Designing a nanobody against the UPF0102 protein HRbin20_01499

The target is HRbin20_01499, a bacterial protein of the UPF0102 family. The site on it consists of a stretch of beta strand and a neighbouring helix.

The target sequence, which may be one domain of the protein: MDRHSTGRRGEHLAEQFLLEQGYRIVTRNFRLGRHGEIDLIAYDGAALVFIEVKYRRTATYGTPEDAITAAKRRQLRRIAEGFLAITALEAREYRFDVIAIEEGADGSIAIRHWRNAFW

The starting binder, a nanobody of 123 residues: QVQLQESGGGLVQPGGSLRLSCAASGDLDSFNQVGWYRQAPGHQRELVAVKYSDGSTKYTESVKGRFTISRDNARKMVYLQMNSLKPEDTAVYYCNALTITYGRTPTTYIYYWGQGTQVTVSS

The two are predicted to dock like this:
């Protein structure tokens, strides 16, 4: 059985959300060796956006969305820099966004979008 | 908690009409938009019609002139009148409502969905 089905669900929902917001998807699940991966990379107009997706089914109330640690921010920046070096893509600006998705048992979807969450 | 319940689906011949209804458990004025989506087998869910809080509407191109979204705030109902139905309109139709919380980071989007009602257009 595919152990990644929950991850694919979250990334699918985030991708559909971004497309509805007018983003253009560049790549999915970009991996830089053992440094890790970035879930989605997309253009928002002239900005190239690196996107971290968090997904969970609703389990408990009031759990705050986790801040991304300084170590995780450094890791993600390294992967993004690798992506830019490999692809030579140009953009007027670069940013990291966070999209947190909660799916309720009733099928409702809550999406929280932090634009420019860190760099 | 918002609940949406669709009704009015069924089997109809090409050229026929159906009216879908969606009962909401909460005030429709609290939503930034209400709408209808559909999903045919093997396809992703797609927008059909949306009505925004300012009263404006949007339709996917394939249904323009044939489908009309409306709402009755007092009865907490959203409707989709479907005329001149075609086999390509066969799908499960979902009622949808969206709230958007602006003015804070993060921007929060909450999508509410009904269970769906089957529409089948075949001769």
């Amino acid at each position: 059985m595919d152990r990644h089905s929950t991850g694919r669900r979250g990334e699918h929902l985030a991708e559909q959300f971004l497309l509805e917001q007018g983003y253009r998807i560049v790549t999915r699940n970009f991996r830089l060796g053992r440094h890790g991966e970035i879930d989605l990379i997309a253009y928002d107009g002239a900005a190239l956006v690196f996107i971290e997706v968090k997904y969970r089914r609703t389990a408990t109330y009031g759990t705050p969305e986790d801040a991304i640690t300084a170590a995780k921010r450094r890791q993600l920046r390294r992967i993004a820099e690798g992506f830019l070096a490999i692809t030579a893509l140009e953009a007027r600006e670069y940013r990291f966004d966070v999209i947190a998705i909660e799916e309720g048992a009733d099928g409702s979807i809550a999406i929280r979008h932090w634009r420019n969450a860190f760099w | 908690q918002v609940q949406l319940q669709e009704s009015g689906g069924g089997l109809v011949q090409p050229g026929g009409s159906l009216r879908l209804s969606c009962a909401a458990s909460g005030d429709l004025d609290s939503f930034n938009q209400v709408g209808w989506y559909r999903q045919a087998p093997g396809h992703q869910r797609e927008l059909v019609a949306v009505k925004y809080s300012d009263g404006s509407t949007k339709y996917t191109e394939s249904v323009k002139g044939r489908f009309t979204i409306s709402r009755d705030n007092a009865r907490k109902m959203v409707y989709l009148q479907m005329n001149s139905l075609k086999p390509e309109d066969t799908a499960v139709y979902y009622c949808n409502a969206l709230t958007i919380t602006y003015g804070r980071t993060p921007t929060t989007y909450i999508y509410y969905w009904g269970q769906g009602t089957q529409v089948t257009v075949s001769s």

All the structures and binding effects described here come from computation rather than measurement. Numbering runs sequentially along each chain and follows no antibody scheme.

At the start, the binder's CDR3 loop lies alongside the target strand, with binder T107, Y109 and Y111 making backbone hydrogen bonds to target H113, I111 and I109 respectively. Each variant is made from, and compared with, the best design so far, called the template. All edits are to the binder.

How would you characterise the impact of S56T on the bound state? It is predicted to be essentially unaltered. The edit adds a methyl group in CDR2, where neither serine nor threonine keeps a lasting contact with the target. Binder Y109 picks up a contact with target Q21, to no evident benefit, and the starting design remains the template.

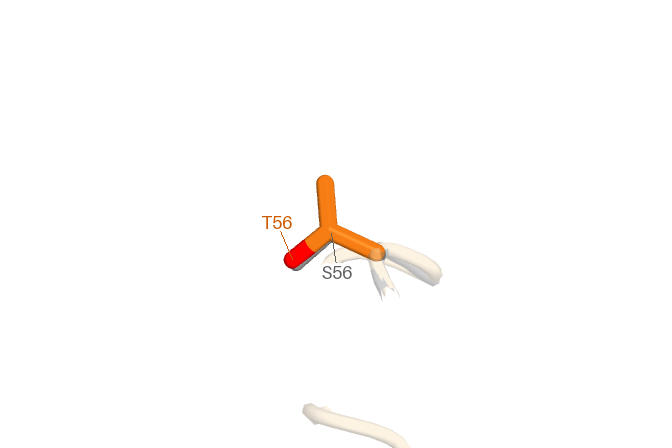
S56T is shown with the old binder laid onto the new pose, the old side chain gray and the new one orange; target residues, blue in close-ups, are too distant to be drawn here. Throughout, dashed lines are the polar contacts of just the one model drawn; the description keeps to bonds found in a majority of the models.

True or false: Y111S would cost the binder some of its binding to the target. True, and the predicted loss is large. The CDR3 tyrosine rests against target I109 and I111, whereas the serine variant cannot be placed reliably on the target. Serine could make the same backbone hydrogen bond, so the likely cause is the loss of a ring that covers two hydrophobic side chains. The edit is dropped.

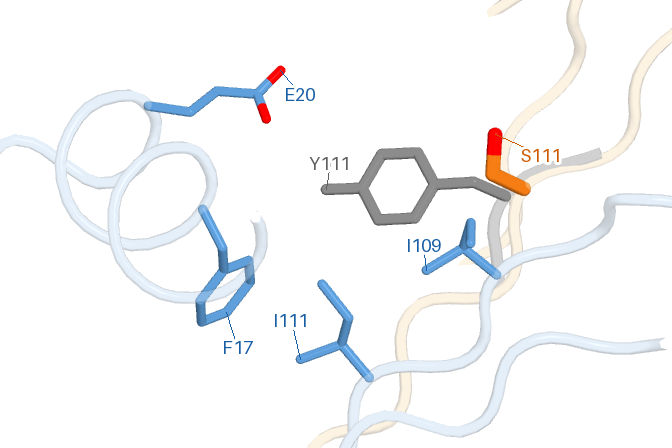
Y111S is shown with target F17, E20, I109 and I111.

True or false: T105I strengthens binding to the target. False; predicted binding gets weaker. Threonine at this CDR3 position lies against target W114, while isoleucine only grazes it, so a more hydrophobic side chain does not bring closer packing here. New contacts from binder Y37 to target E20 and binder Y112 to target S108 do not make up the difference, and the template stands.

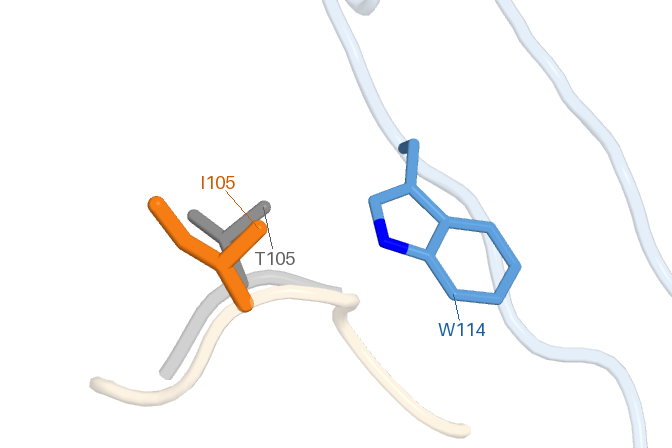
T105I is shown with target W114.

What do Y109V and Y112T together do to the modelled bound state? They destabilise it greatly, leaving no dependable pose. In the template's CDR3, Y109 leans on F17 of the target helix, while Y112 just brushes target S108. Valine may be too short to reach the helix, but this variant cannot divide the loss between the edits. Neither is kept.

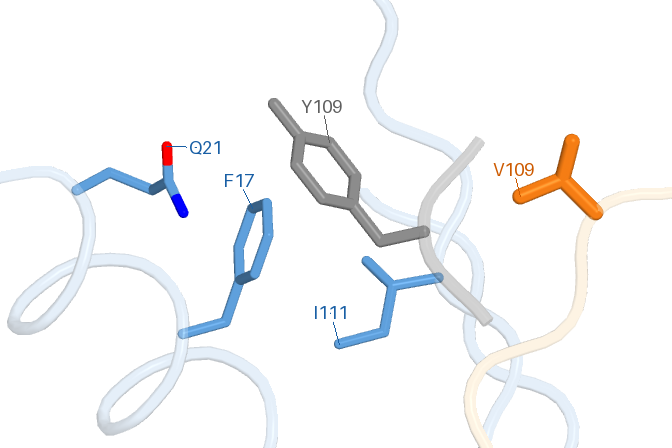
Y109V is shown with target F17, Q21 and I111, the variant laid onto the earlier design's pose.

Would Y111L cost the binder some of its binding? Yes, much of the predicted binding is lost. Leucine might seem a natural partner for target I109 and I111, which the tyrosine covers, yet no convincing complex emerges. Taken with the serine result, this suggests that the position needs the reach or flat face of a ring as well as hydrophobicity. The tyrosine stays.

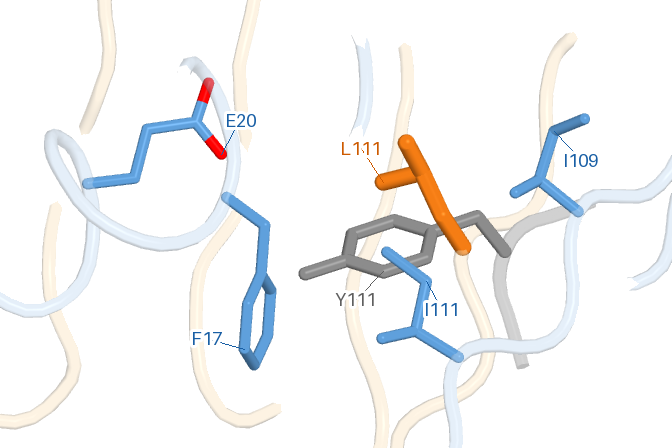
Y111L is shown with target F17, E20, I109 and I111.

True or false: P106G with Y112W strengthens binding. False; computed binding gets far weaker, and the pose becomes uncertain. Binder P106, in CDR3, sits against target R112, H113 and W114. Glycine removes that packing surface and frees the backbone, while tryptophan adds bulk at a position that hardly meets target S108. Either could be responsible, and both are discarded.

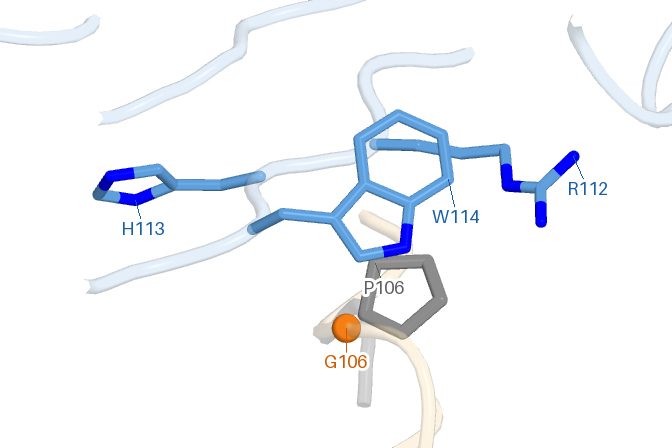
P106G is shown with target R112, H113 and W114.

How would you characterise the impact of T105N? The bound state is predicted to be stabilised. Asparagine keeps the contact that threonine has with target W114 and adds a hydrogen bond to the backbone of target R115. Its amide reaches further than the threonine hydroxyl, which plausibly accounts for the gain. Binder Y109 also comes against target Q21. This variant becomes the template.

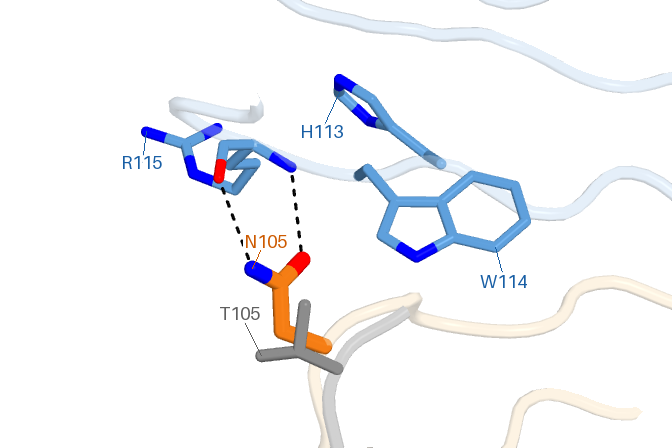
T105N is shown with target H113, W114 and R115.

True or false: Y109F with Y112L would cost the binder some binding. True, binding is lost in the prediction. Binder F109 keeps the tyrosine's contacts with target F17 and Q21 and its backbone bond to target I111, and binder L112 skims target S108 much as tyrosine does. Elsewhere, binder T108 parts from target R112 while binder Q44 meets target H12. The contacts at the edited positions do not explain the loss, and neither edit is carried forward.

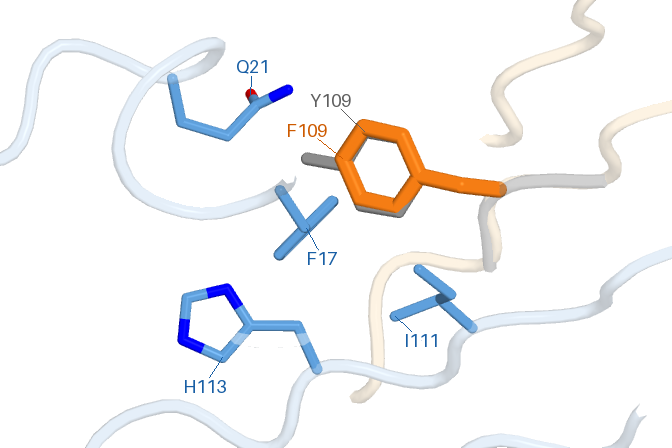
Y109F is shown with target F17, Q21, I111 and H113.

Do N105D and Y109T together strengthen binding? No; it is expected to be far weaker, and the binder finds no trustworthy placement. Aspartate puts a negative charge in place of the amide that bonds to the backbone of target R115, and threonine removes the ring that meets target F17 and Q21. Both changes could plausibly do harm, and their effects cannot be separated. The template is unchanged.

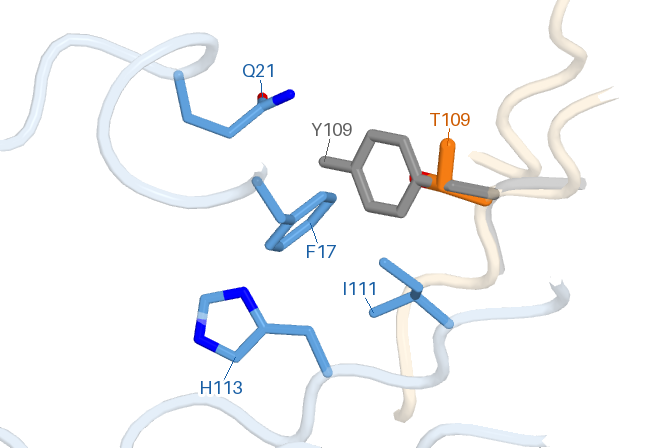
Y109T is shown with target F17, Q21, I111 and H113.

What is the impact of N105Q on the bound state? Its computed stability is about the same. Glutamine carries the amide one carbon further out, makes only glancing contact with target W114 and lacks the bond to target R115. That this costs so little casts doubt on the hydrogen bond as the whole reason for asparagine's advantage over threonine. The template keeps N105.

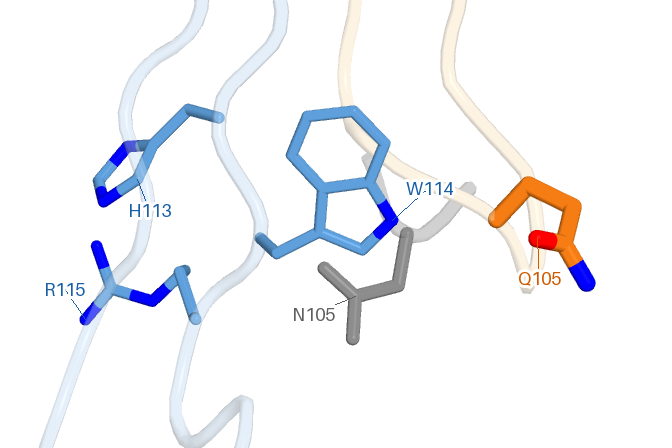
N105Q is shown with target H113, W114 and R115.

True or false: Y112T on its own would cost the binder some binding. True, predicted binding falls, and the edit is set aside. The tyrosine has only a faint contact with target S108, and threonine has no persistent contact at all. So small a difference hardly explains the loss; the larger side chain may help hold CDR3 in shape.

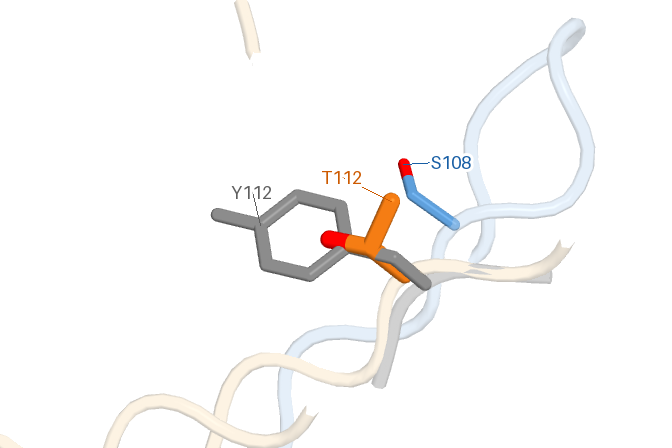
Y112T is shown with target S108.

True or false: V34L with P106Y strengthens binding. True, modelled binding improves. Binder position 34, in CDR1, makes no sustained target contact with either side chain. Binder Y106 lies against target R112 and W114, giving up the proline's contact with target H113. An aromatic ring suits the flat faces of arginine and tryptophan, but an indirect contribution from V34L cannot be excluded. The gain comes even though binder N105 loses its contacts with target W114 and R115, and binder Y109 leaves target Q21. Both edits enter the template.

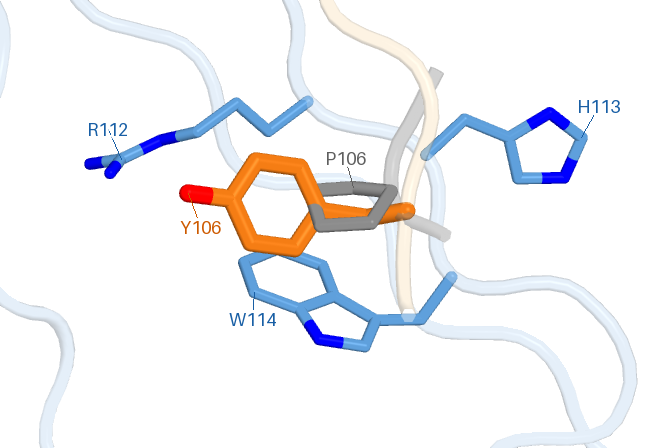
P106Y is shown with target R112, H113 and W114.

How would you characterise the impact of I110F? The bound state is predicted to be destabilised. At this CDR3 position both isoleucine and phenylalanine rest on target A110, and in the variant binder Y111 regains packing against target I109 that the current template lacks. The contacts give no clear cause. Isoleucine, branched at its beta carbon, may better support the strand shape, and it is retained.

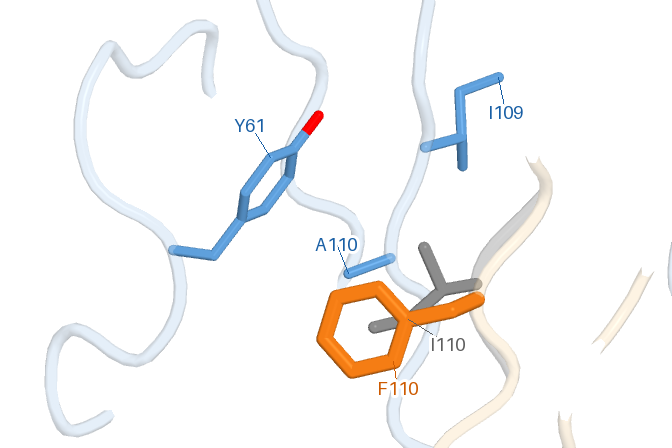
I110F is shown with target Y61, I109 and A110.

Would I110S cost the binder some of its binding? Yes, the computation has it losing binding. Where isoleucine sits firmly on target A110, serine only skims that residue and target I109. Binder Y111 also trades its packing against target F17 for target I109. A small polar side chain probably buries too little hydrophobic surface here, and the edit is dropped.

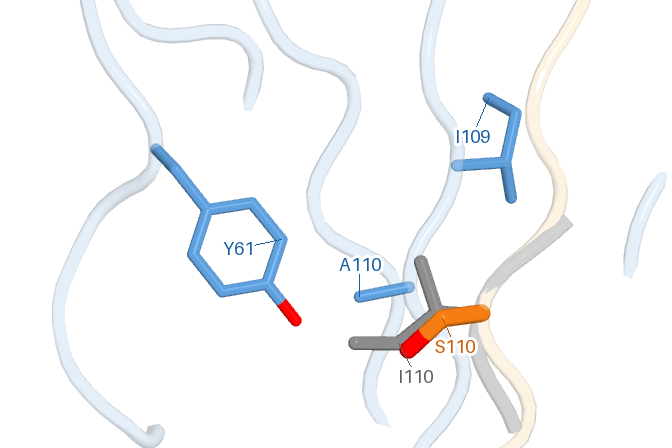
I110S is shown with target Y61, I109 and A110.

True or false: Y112R strengthens binding. False; predicted binding is essentially unchanged. Arginine gives up the tyrosine's light touch on target S108. Binder R45 gains a backbone hydrogen bond to target Q16, while binder I110 and Y111 lose their packing against target A110 and F17 respectively, so the changes may offset one another. Since arginine is tolerated and threonine is costly, length may matter more here than a ring. The template keeps Y112.

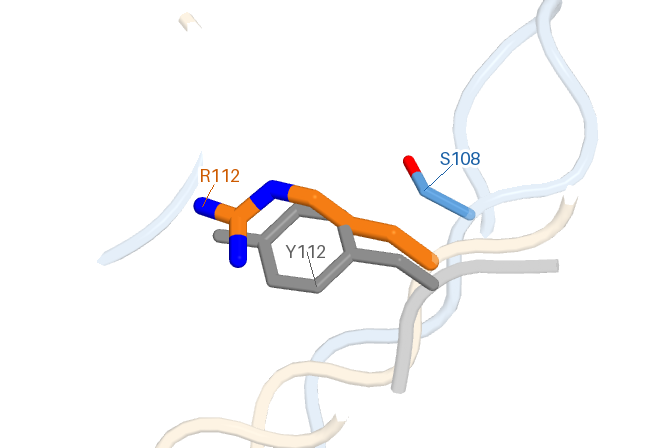
Y112R is shown with target S108.

What does Y111W do to the bound state? It destabilises the modelled complex. In the current template, Y111 lies against target F17 and makes its backbone bond to target I109. Tryptophan keeps both contacts and adds packing against target I109 and I111, so more contact does not mean a better design. The larger ring may fit awkwardly, or the tyrosine hydroxyl may be missed. The edit is not kept.

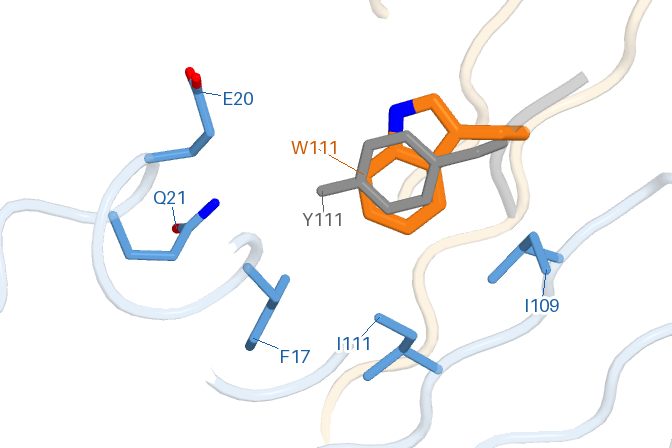
Y111W is shown with target F17, E20, Q21, I109 and I111.

True or false: T108I with I110L would cost the binder some binding. True, the predicted loss is large, with no reliable pose remaining. In the template's CDR3, T108 meets target R112 and I110 meets target A110. The first edit removes a hydroxyl beside a charged residue, and the second removes beta branching within the paired strand. Either or both may upset the pairing, and neither is adopted.

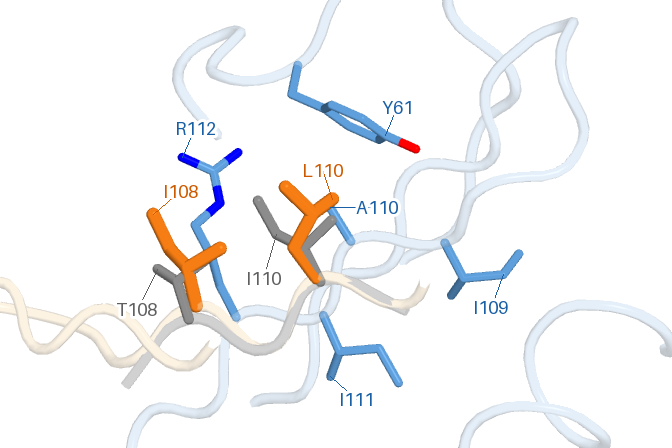
I110L and T108I are shown with target Y61, I109, A110, I111 and R112, the variant laid onto the earlier design's pose.

True or false: Q33R strengthens binding. True, predicted binding improves. Glutamine at this CDR1 position has no stable partner on the target, whereas the longer, positively charged arginine forms a salt bridge with E20 on the target helix. Binder R45, in the framework, also gains a backbone hydrogen bond to target Q16. The benefit probably comes from anchoring the helix while the strand pairing stays intact. The edit is kept.

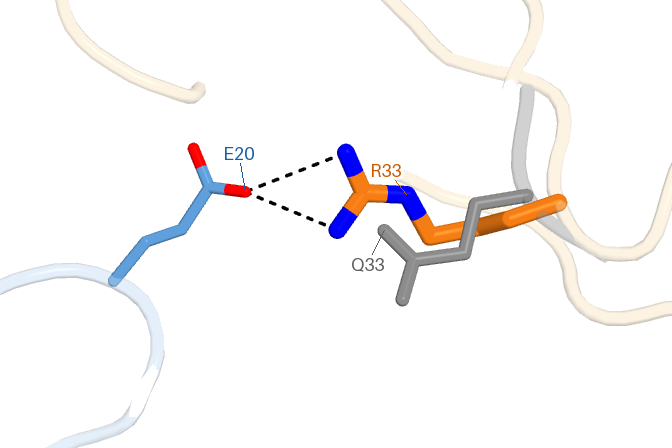
Q33R is shown with target E20.

The best design overall carries Q33R, V34L, T105N and P106Y. It is predicted to bind far better than the starting nanobody, and its interface is modelled with confidence.

Its sequence: QVQLQESGGGLVQPGGSLRLSCAASGDLDSFNRLGWYRQAPGHQRELVAVKYSDGSTKYTESVKGRFTISRDNARKMVYLQMNSLKPEDTAVYYCNALTITYGRNYTTYIYYWGQGTQVTVSS

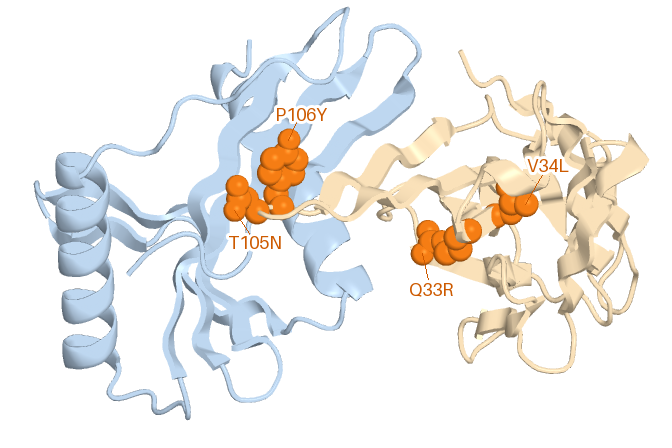
The whole final complex is shown with the target pale blue, the binder pale orange and the side chains that differ from the start as orange spheres.

What, then, does this target want from a binder? The predictions favor a CDR3 that pairs with the target strand through the backbone of binder T107, Y109 and Y111. At binder position 111 they favor tyrosine, set against target F17 and I111, and at binder 110 isoleucine, set against target A110. A ring at binder 109 facing target F17, threonine at binder 108 beside target R112, and tyrosine at binder 106 against target R112 and W114 also belong to the best design, although these positions are only ever edited alongside others. At binder 105 a neutral amide fares best, even though its contacts do not persist.

On the helix, the predictions favor arginine at binder 33 opposite target E20, which binder Y37 also packs against and hydrogen bonds to, while binder R45 engages target Q16. They count against serine, leucine or tryptophan at binder 111, serine or phenylalanine at 110, isoleucine at 105 and threonine at 112. The clearest thing to avoid is taking the aromatic ring away from binder 109 or 111, since every variant that does so, alone or with another edit, is predicted to bind far worse.